# Reading a minibinder interface on pyruvate/ketoisovalerate oxidoreductase

The target was a bacterial pyruvate/ketoisovalerate oxidoreductase, possibly a single domain of it, and the binder was a helical miniprotein of 74 residues.

Target sequence: MAYHSVIAAGFGGQGVMLFGQILSMAAMFDGKFTTWLPSFGPEMRGGTANCTIIISDDYIASPVVDEPSEVVAFNLPSMIKFEKTLKENGILIINSSVIDKRPHREDIKIIKIPANSIADELGNIKVSNMVMLGAYLKATKAVSFKSVEKALQERLTGKKNEMININLEAIKAGMKEVVK

Starting binder: MTWKEIFQEVDKMSDEERQAAAEWAKQQLEQGKANDVERYPLLNLIEMVEAGASTEAWEEMIEFADDLDRLLAQ

Structure prediction before any mutation:
């Protein structure tokens, strides 16, 4: 029985909310229980934005996550804040294009993804969030790639195929970046 | 009423009215109405009211509720 509790966090404009929305929608297409909860506390206003995603084979009693199994950090302040919250043996995924500090936790798996560089090589820096999603998918297998594709198509309804395709290529690139 | 409309209306409510909406959502869950897809927005409504979610969080949820409404219509 799979259970994933994920905090994705960064600055506004880094696509943190879309990351979580696509992940939650993909979980729905895979027939899993899921929540997506946006959060902007007073300490988060103007600095960081985050969302919490739960994906479970069992009923979810609350959308609140105190000790996530995974943290996806889009910037340094988010890594510093949410690294502390990870459960033992959790997974921390960081955007190494903008995070040059070593995480302090020694009891977690750390995955460094140069998401901005990869997105830039694909020709659109705005898809760095999808590179991060690709890394998440490879690391956890929380949802199927097929369902992520369906979620993108649904979320980007009315957009040109080029926009959908670049997001899918970014996800694939992130998946390739994660070994094993 | 669509989920987008529900979140929009609760966002406009006073604190007391929001609490009543959260109690309504809890009752829907207790009555076993929440299938997989309907549980999600009910859980979110409860938490966003009880935690005192920011204006930005309400705006983000309203936008996503539009997507949920489309998925439920399928």
């Amino acid at each position: 029985m799979a259970y994933h509790s994920v905090i994705a966090a960064g600055f506004g404009g880094q696509g943190v909310m879309l990351f979580g929305q696509i992940l939650s929608m993909a979980a729905m297409f895979d027939g899993k229980f899921t929540t997506w909860l946006p959060s902007f506390g007073p300490e988060m206003r103007g600095g960081t934005a985050n969302c919490t995603i739960i994906i479970s084979d069992d009923y979810i009693a609350s959308p609140v996550v105190d000790e996530p199994s995974e943290v996806v950090a889009f910037n340094l302040p988010s890594m510093i804040k949410f690294e502390k919250t990870l459960k033992e043996n959790g997974i921390l995924i960081i955007n190494s294009s903008v995070i040059d500090k070593r995480p302090h936790r020694e009891d977690i798996k750390i995955i460094k993804i140069p998401a901005n560089s990869i997105a830039d090589e694909l020709g659109n820096i705005k898809v760095s969030n999808m590179v991060m999603l690709g890394a998440y998918l490879k690391a956890t297998k929380a949802v199927s790639f097929k369902s992520v594709e369906k979620a993108l198509q649904e979320r980007l309804t009315g957009k040109k195929n080029e926009m959908i395709n670049i997001n899918l290529e970014a996800i694939k690139a992130g998946m390739k970046e994660v070994v094993k | 009423m669509t989920w987008k409309e529900i979140f929009q209306e609760v966002d406009k409510m006073s604190d007391e009215e929001r609490q009543a909406a959260a109690e309504w959502a809890k009752q829907q869950l207790e009555q076993g109405k929440a299938n997989d897809v309907e549980r999600y927005p009910l859980l979110n409504l409860i938490e966003m009211v009880e935690a005192g979610a920011s204006t930005e969080a309400w705006e983000e949820m309203i936008e996503f509720a539009d997507d949920l409404d489309r998925l439920l219509a399928q």

The target's site combined strands (Phe33 to Pro38, plus Phe40), helices (including Met25, Met28, Phe29, Glu154 and Arg155) and loops (including Tyr59 and Pro63). The binder met it with helices 3 and 4. All structures and outcomes here were predicted by a model, and none came from experiment. In each round a script changed the best design so far, called the current lead. Changes always refer to the binder.

## Round 1

Glutamate 47, on helix 3 against target Leu37, Pro63 and Val64, went to tyrosine. Predicted binding seemed level with the starting design, which remained the lead. The tyrosine touched target Thr35, Leu37, Ile54 and Pro63 and hydrogen-bonded to the Pro63 backbone. Binder Arg39 lost a backbone hydrogen bond, perhaps offsetting this.

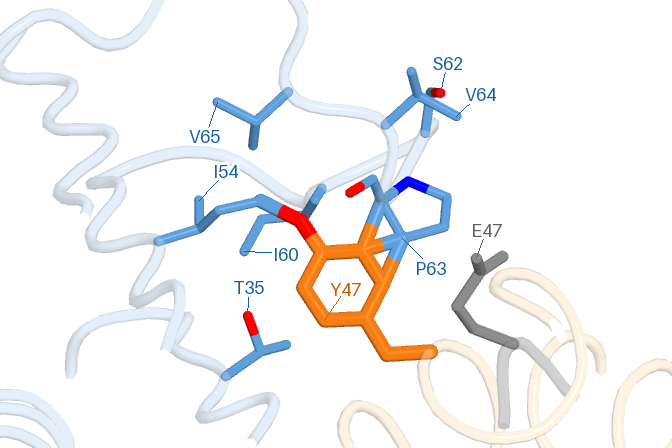
Glutamate 47 to tyrosine near target Thr35, Ile54 and Pro63, with the old side chain gray, the new orange and target residues blue. Here and below, any dashes link polar atoms that lie close in one sampled model; the description keeps to bonds found in a majority of the models.

## Round 2

The changes were aspartate 36 to tyrosine, leucine 43 to tyrosine, alanine 57 to isoleucine and glutamine 74 to histidine. The originals touched target Phe33, Ile60/Pro63, Pro38 and Glu154, respectively. The computed verdict was unfavorable. No reliable complex emerged; added bulk was a possible cause.

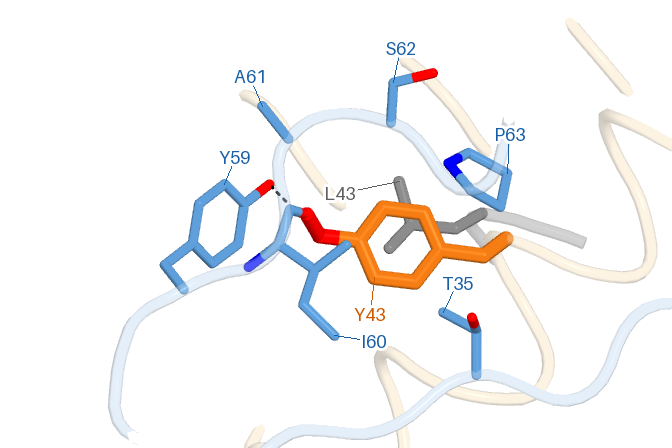
Leucine 43 to tyrosine near target Ile60 and Pro63.

## Round 3

Arginine 39 went to lysine, serine 54 to threonine, alanine 57 to aspartate and phenylalanine 64 to tyrosine. On the target, the arginine had met Tyr59 and Ile60, the serine grazed Phe40, the alanine touched Pro38, and the phenylalanine lay against Gln21, Met25 and Trp36. The result was a large predicted loss, with placement uncertain. Polar groups at 57 and 64 may have suited their greasy surroundings poorly.

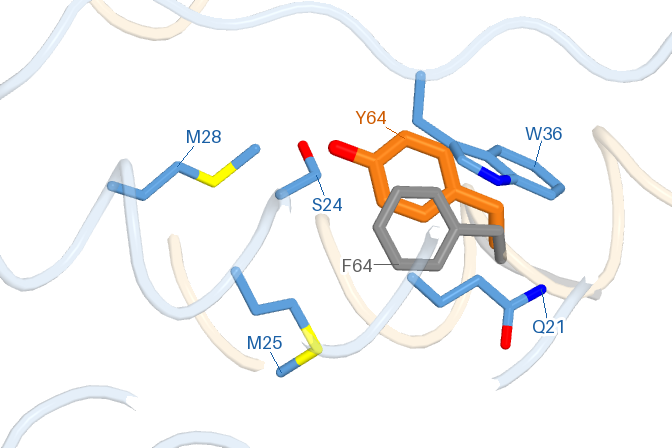
Phenylalanine 64 to tyrosine, overlaid on the earlier pose, near target Gln21, Met25 and Trp36.

## Round 4

Leucine 43, against target Ile60 and Pro63, went to phenylalanine, and methionine 61, on helix 4 against target Trp36 and Pro38, to alanine. Modelled binding looked far weaker than the lead's. The variant never docked convincingly, perhaps through crowding at 43 or a cavity at 61.

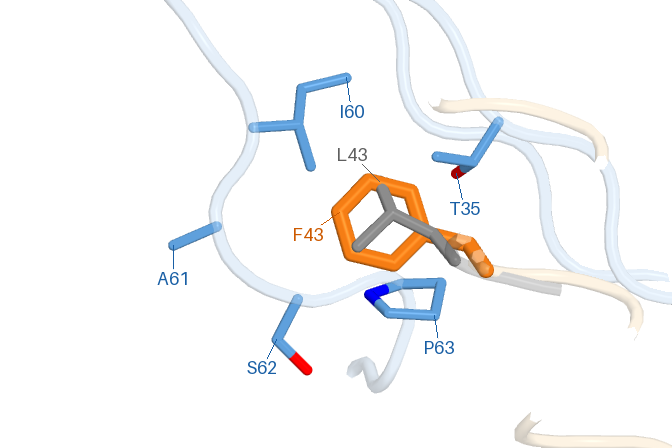
Leucine 43 to phenylalanine near target Thr35, Ile60 and Pro63.

## Round 5

Arginine 70, on helix 4, went to tyrosine. It had made a salt bridge and a backbone hydrogen bond with target Glu154. The predicted verdict was neutral, so the lead stood. The tyrosine simply rested against Glu154, suggesting that those polar bonds were replaceable.

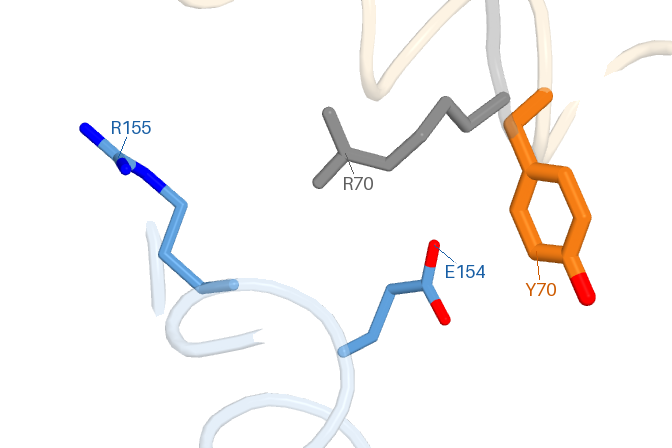
Arginine 70 to tyrosine beside target Glu154 and Arg155.

## Round 6

Tyrosine 40, on helix 3, went to phenylalanine. It had lain against target Met28, Thr34, Thr35 and Trp36, hydrogen-bonding to the Trp36 backbone. The result was a large predicted gain, and this became the current lead. The ring kept those neighbors without the hydrogen bond. Burying a hydroxyl means stripping away its water, and the bond probably had not repaid that cost.

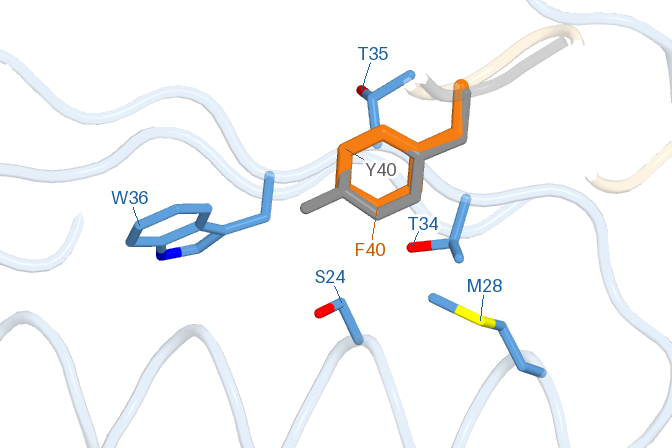
Tyrosine 40 to phenylalanine among target Met28, Thr34, Thr35 and Trp36.

## Round 7

Glutamate 63, on helix 4 and salt-bridged to target Arg155, went to asparagine. Predicted binding fell far below the lead's. The shorter, neutral side chain found no steady partner. Contacts around binder Arg39 also moved, but similar movement was tolerated in round 1, so the missing charge pair was the likelier cause.

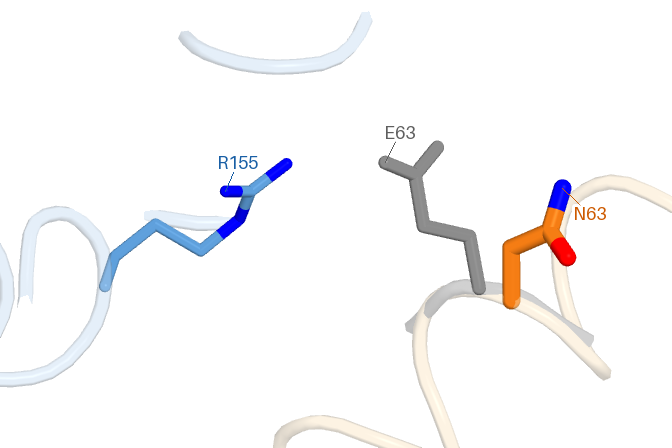
Glutamate 63 to asparagine near target Arg155.

## Round 8

Methionine 61, resting on target Trp36, went to arginine. The computed verdict was strongly unfavorable, and no trustworthy pose remained. A charge probably could not be accommodated on this hydrophobic patch.

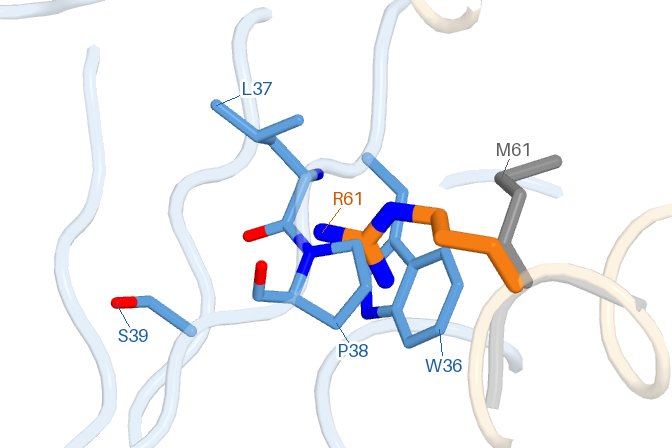
Methionine 61 to arginine, overlaid on the earlier pose, near target Trp36 and Pro38.

## Round 9

Phenylalanine 40, against target Met28 and Thr34 to Trp36, went to valine, and alanine 57, on target Pro38, to tryptophan. The result was a large modelled loss. The valine no longer reached target Thr35 or Trp36, while the tryptophan spread over target Met17, Pro38, Phe40 and Met44. Extra contact there apparently could not make up for an underfilled pocket, or was itself disruptive.

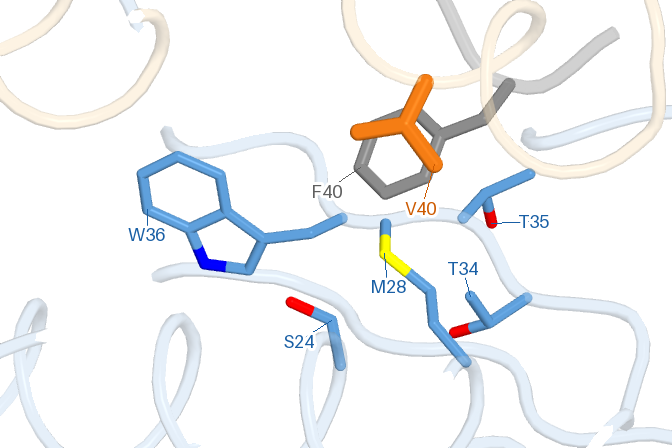
Phenylalanine 40 to valine near target Met28, Thr34 and Trp36.

## Round 10

Glutamate 47, against target Leu37, Pro63 and Val64, went to aspartate, and leucine 71, against target Met25, Phe29 and Glu154, to lysine. Binding was predicted to be much weaker. The binder shifted, with the aspartate on target Thr35, Leu37 and Pro63 and the lysine hydrogen-bonded to the Glu154 backbone. Abandoning target Met25 and Phe29 plausibly hurt, though either change could have been responsible.

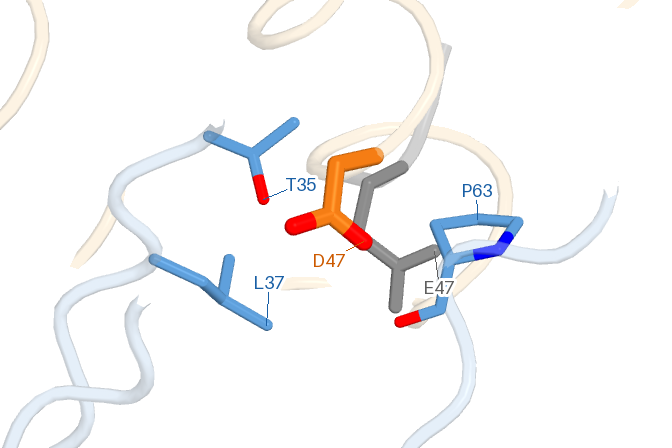
Glutamate 47 to aspartate, with the old binder overlaid on the new pose, near target Thr35, Leu37 and Pro63.

## Round 11

Leucine 43, against target Ile60 and Pro63, went to phenylalanine, and alanine 57, on target Pro38, to valine. The predicted verdict was heavily unfavorable. The ring added target Thr35 and Ala61, and the valine added target Ser39 and Phe40, but binder residues 47, 48 and 60 lost contacts. The larger side chains may have propped the interface open.

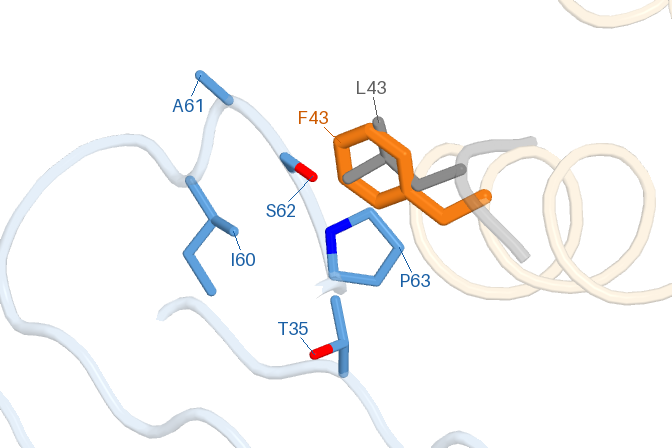
Leucine 43 to phenylalanine near target Thr35, Ile60, Ala61 and Pro63.

## Round 12

Phenylalanine 40 went to arginine, alanine 57 to serine, methionine 61 to phenylalanine and aspartate 67 to glutamate. The originals met the target's Met28 pocket, Pro38, Trp36 and Arg155, respectively, the last through a salt bridge. The result was a large computed loss, without a dependable pose. Burying a charge at 40 was a natural suspect, though untested alone.

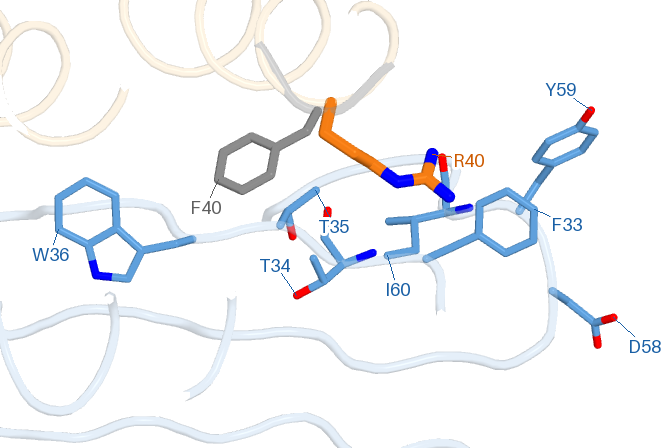
Phenylalanine 40 to arginine, overlaid on the earlier pose, near target Phe33 to Trp36.

## Round 13

Glutamate 47, against target Leu37, Pro63 and Val64, went to alanine, and leucine 68, against target Met28, to proline. Predicted binding seemed stronger, and both were carried forward. The alanine touched target Thr35 and Pro63, the proline had no steady contact, and binder Phe40 now reached target Ser24. Removing a charge might have helped, but tyrosine had done that without benefit, and proline usually disturbs helices. The contacts did not really explain the gain.

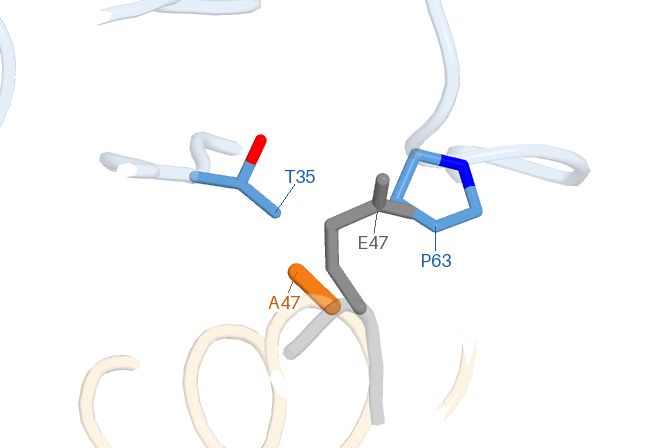
Glutamate 47 to alanine, with the old binder overlaid on the new pose, near target Thr35 and Pro63.

## Round 14

Aspartate 36, grazing target Met28 and Gly31, went to serine, and methionine 48, on target Leu37, to phenylalanine. The modelled verdict was strongly unfavorable. The binder had no convincing placement, and the old contacts offered little explanation.

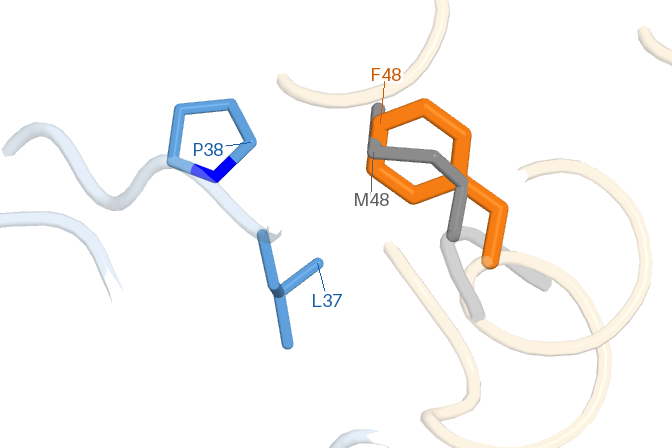
Methionine 48 to phenylalanine near target Leu37 and Pro38.

## Round 15

Asparagine 44, hydrogen-bonded to the target's Trp36 backbone, went to threonine, and glutamate 50, against target Pro63, to lysine. The result was a large predicted loss, with the pose again uncertain. Either the charge reversal or the shorter reach at 44 might have mattered in this setting.

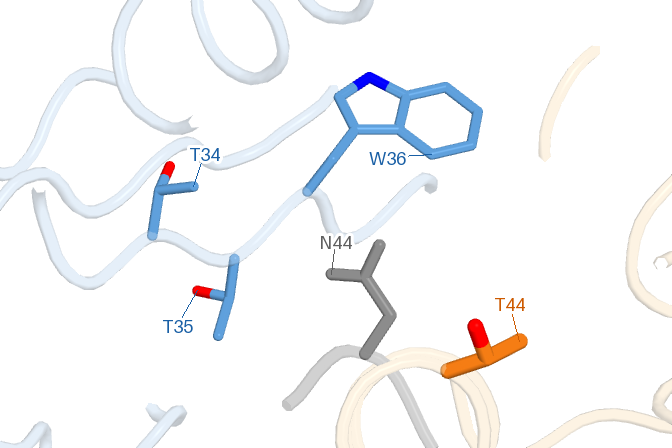
Asparagine 44 to threonine, overlaid on the earlier pose, near target Thr34 to Trp36.

## Round 16

On helix 3, proline 41 went to leucine, leucine 43 to glycine, asparagine 44 to threonine and methionine 48 to phenylalanine. The proline had no steady partner, while the others met target Phe33, the Trp36 backbone and Leu37, respectively. Predicted binding was stronger, and all four entered the lead.

Binder Leu41 stayed off the target, Gly43 brushed target Thr35, Thr44 kept the backbone hydrogen bond, and Phe48 covered target Leu37 and Pro38. The last two changes had each appeared in a losing pair, so context apparently mattered. Shrinking 43 and removing the proline may have let the helix seat differently, but no single change could be credited.

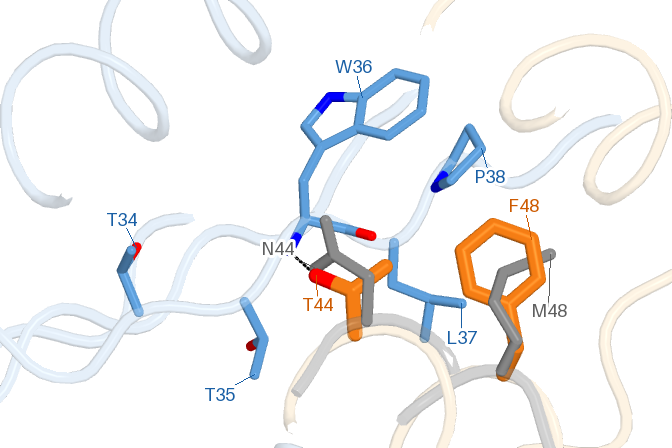
Methionine 48 to phenylalanine and asparagine 44 to threonine along target Thr34 to Pro38.

## Round 17

Phenylalanine 40, against target Ser24, Met28 and Thr34 to Trp36, went to methionine, and glutamate 60, against target Phe40, to asparagine. The computed verdict was strongly unfavorable, and no reliable complex formed. A flexible chain may have filled the pocket less well than a flat ring, though the change at 60 could also have contributed.

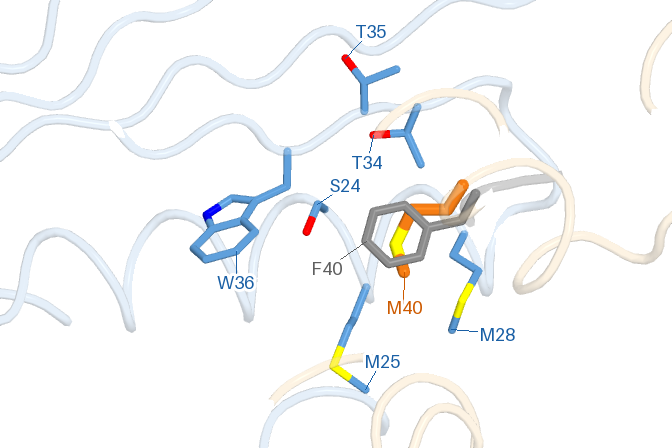
Phenylalanine 40 to methionine, overlaid on the earlier pose, near target Ser24, Met28 and Trp36.

## What the target wanted

The round 16 design was best overall, with a confidently modelled interface and predicted binding far better than at the start. It carried the new residues Phe40, Leu41, Gly43, Thr44, Ala47, Phe48 and Pro68.

Final binder: MTWKEIFQEVDKMSDEERQAAAEWAKQQLEQGKANDVERFLLGTLIAFVEAGASTEAWEEMIEFADDPDRLLAQ

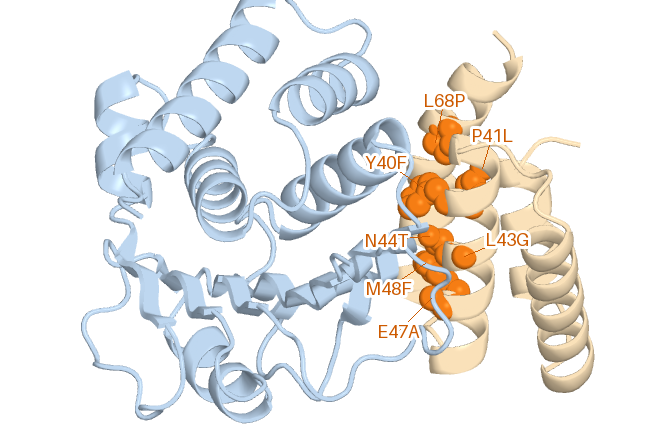
The final complex, with the target pale blue, the binder pale orange and side chains that differ from the start as orange spheres.

The predictions favored a hydrophobic center around target Trp36. The clearest preference was phenylalanine at binder position 40, against target Met28 and Thr34 to Trp36. Binder Met61 and Phe64 also covered Trp36, Phe48 lay on target Leu37 and Pro38, and Leu71 met target Phe29. Among polar contacts, the predictions favored an acid at binder position 63 facing target Arg155, which binder Asp67 also paired with. A hydrogen bond from position 44 to the target's Trp36 backbone persisted in every lead, whereas position 70 tolerated losing its salt bridge.

The things to avoid were a hydroxyl at binder position 40, arginine at 61 and asparagine at 63. More tentatively, since the evidence came from combined changes, the predictions disfavored non-aromatic residues at 40, aromatic rings at 43, lysine at 71 and anything larger than alanine at 57.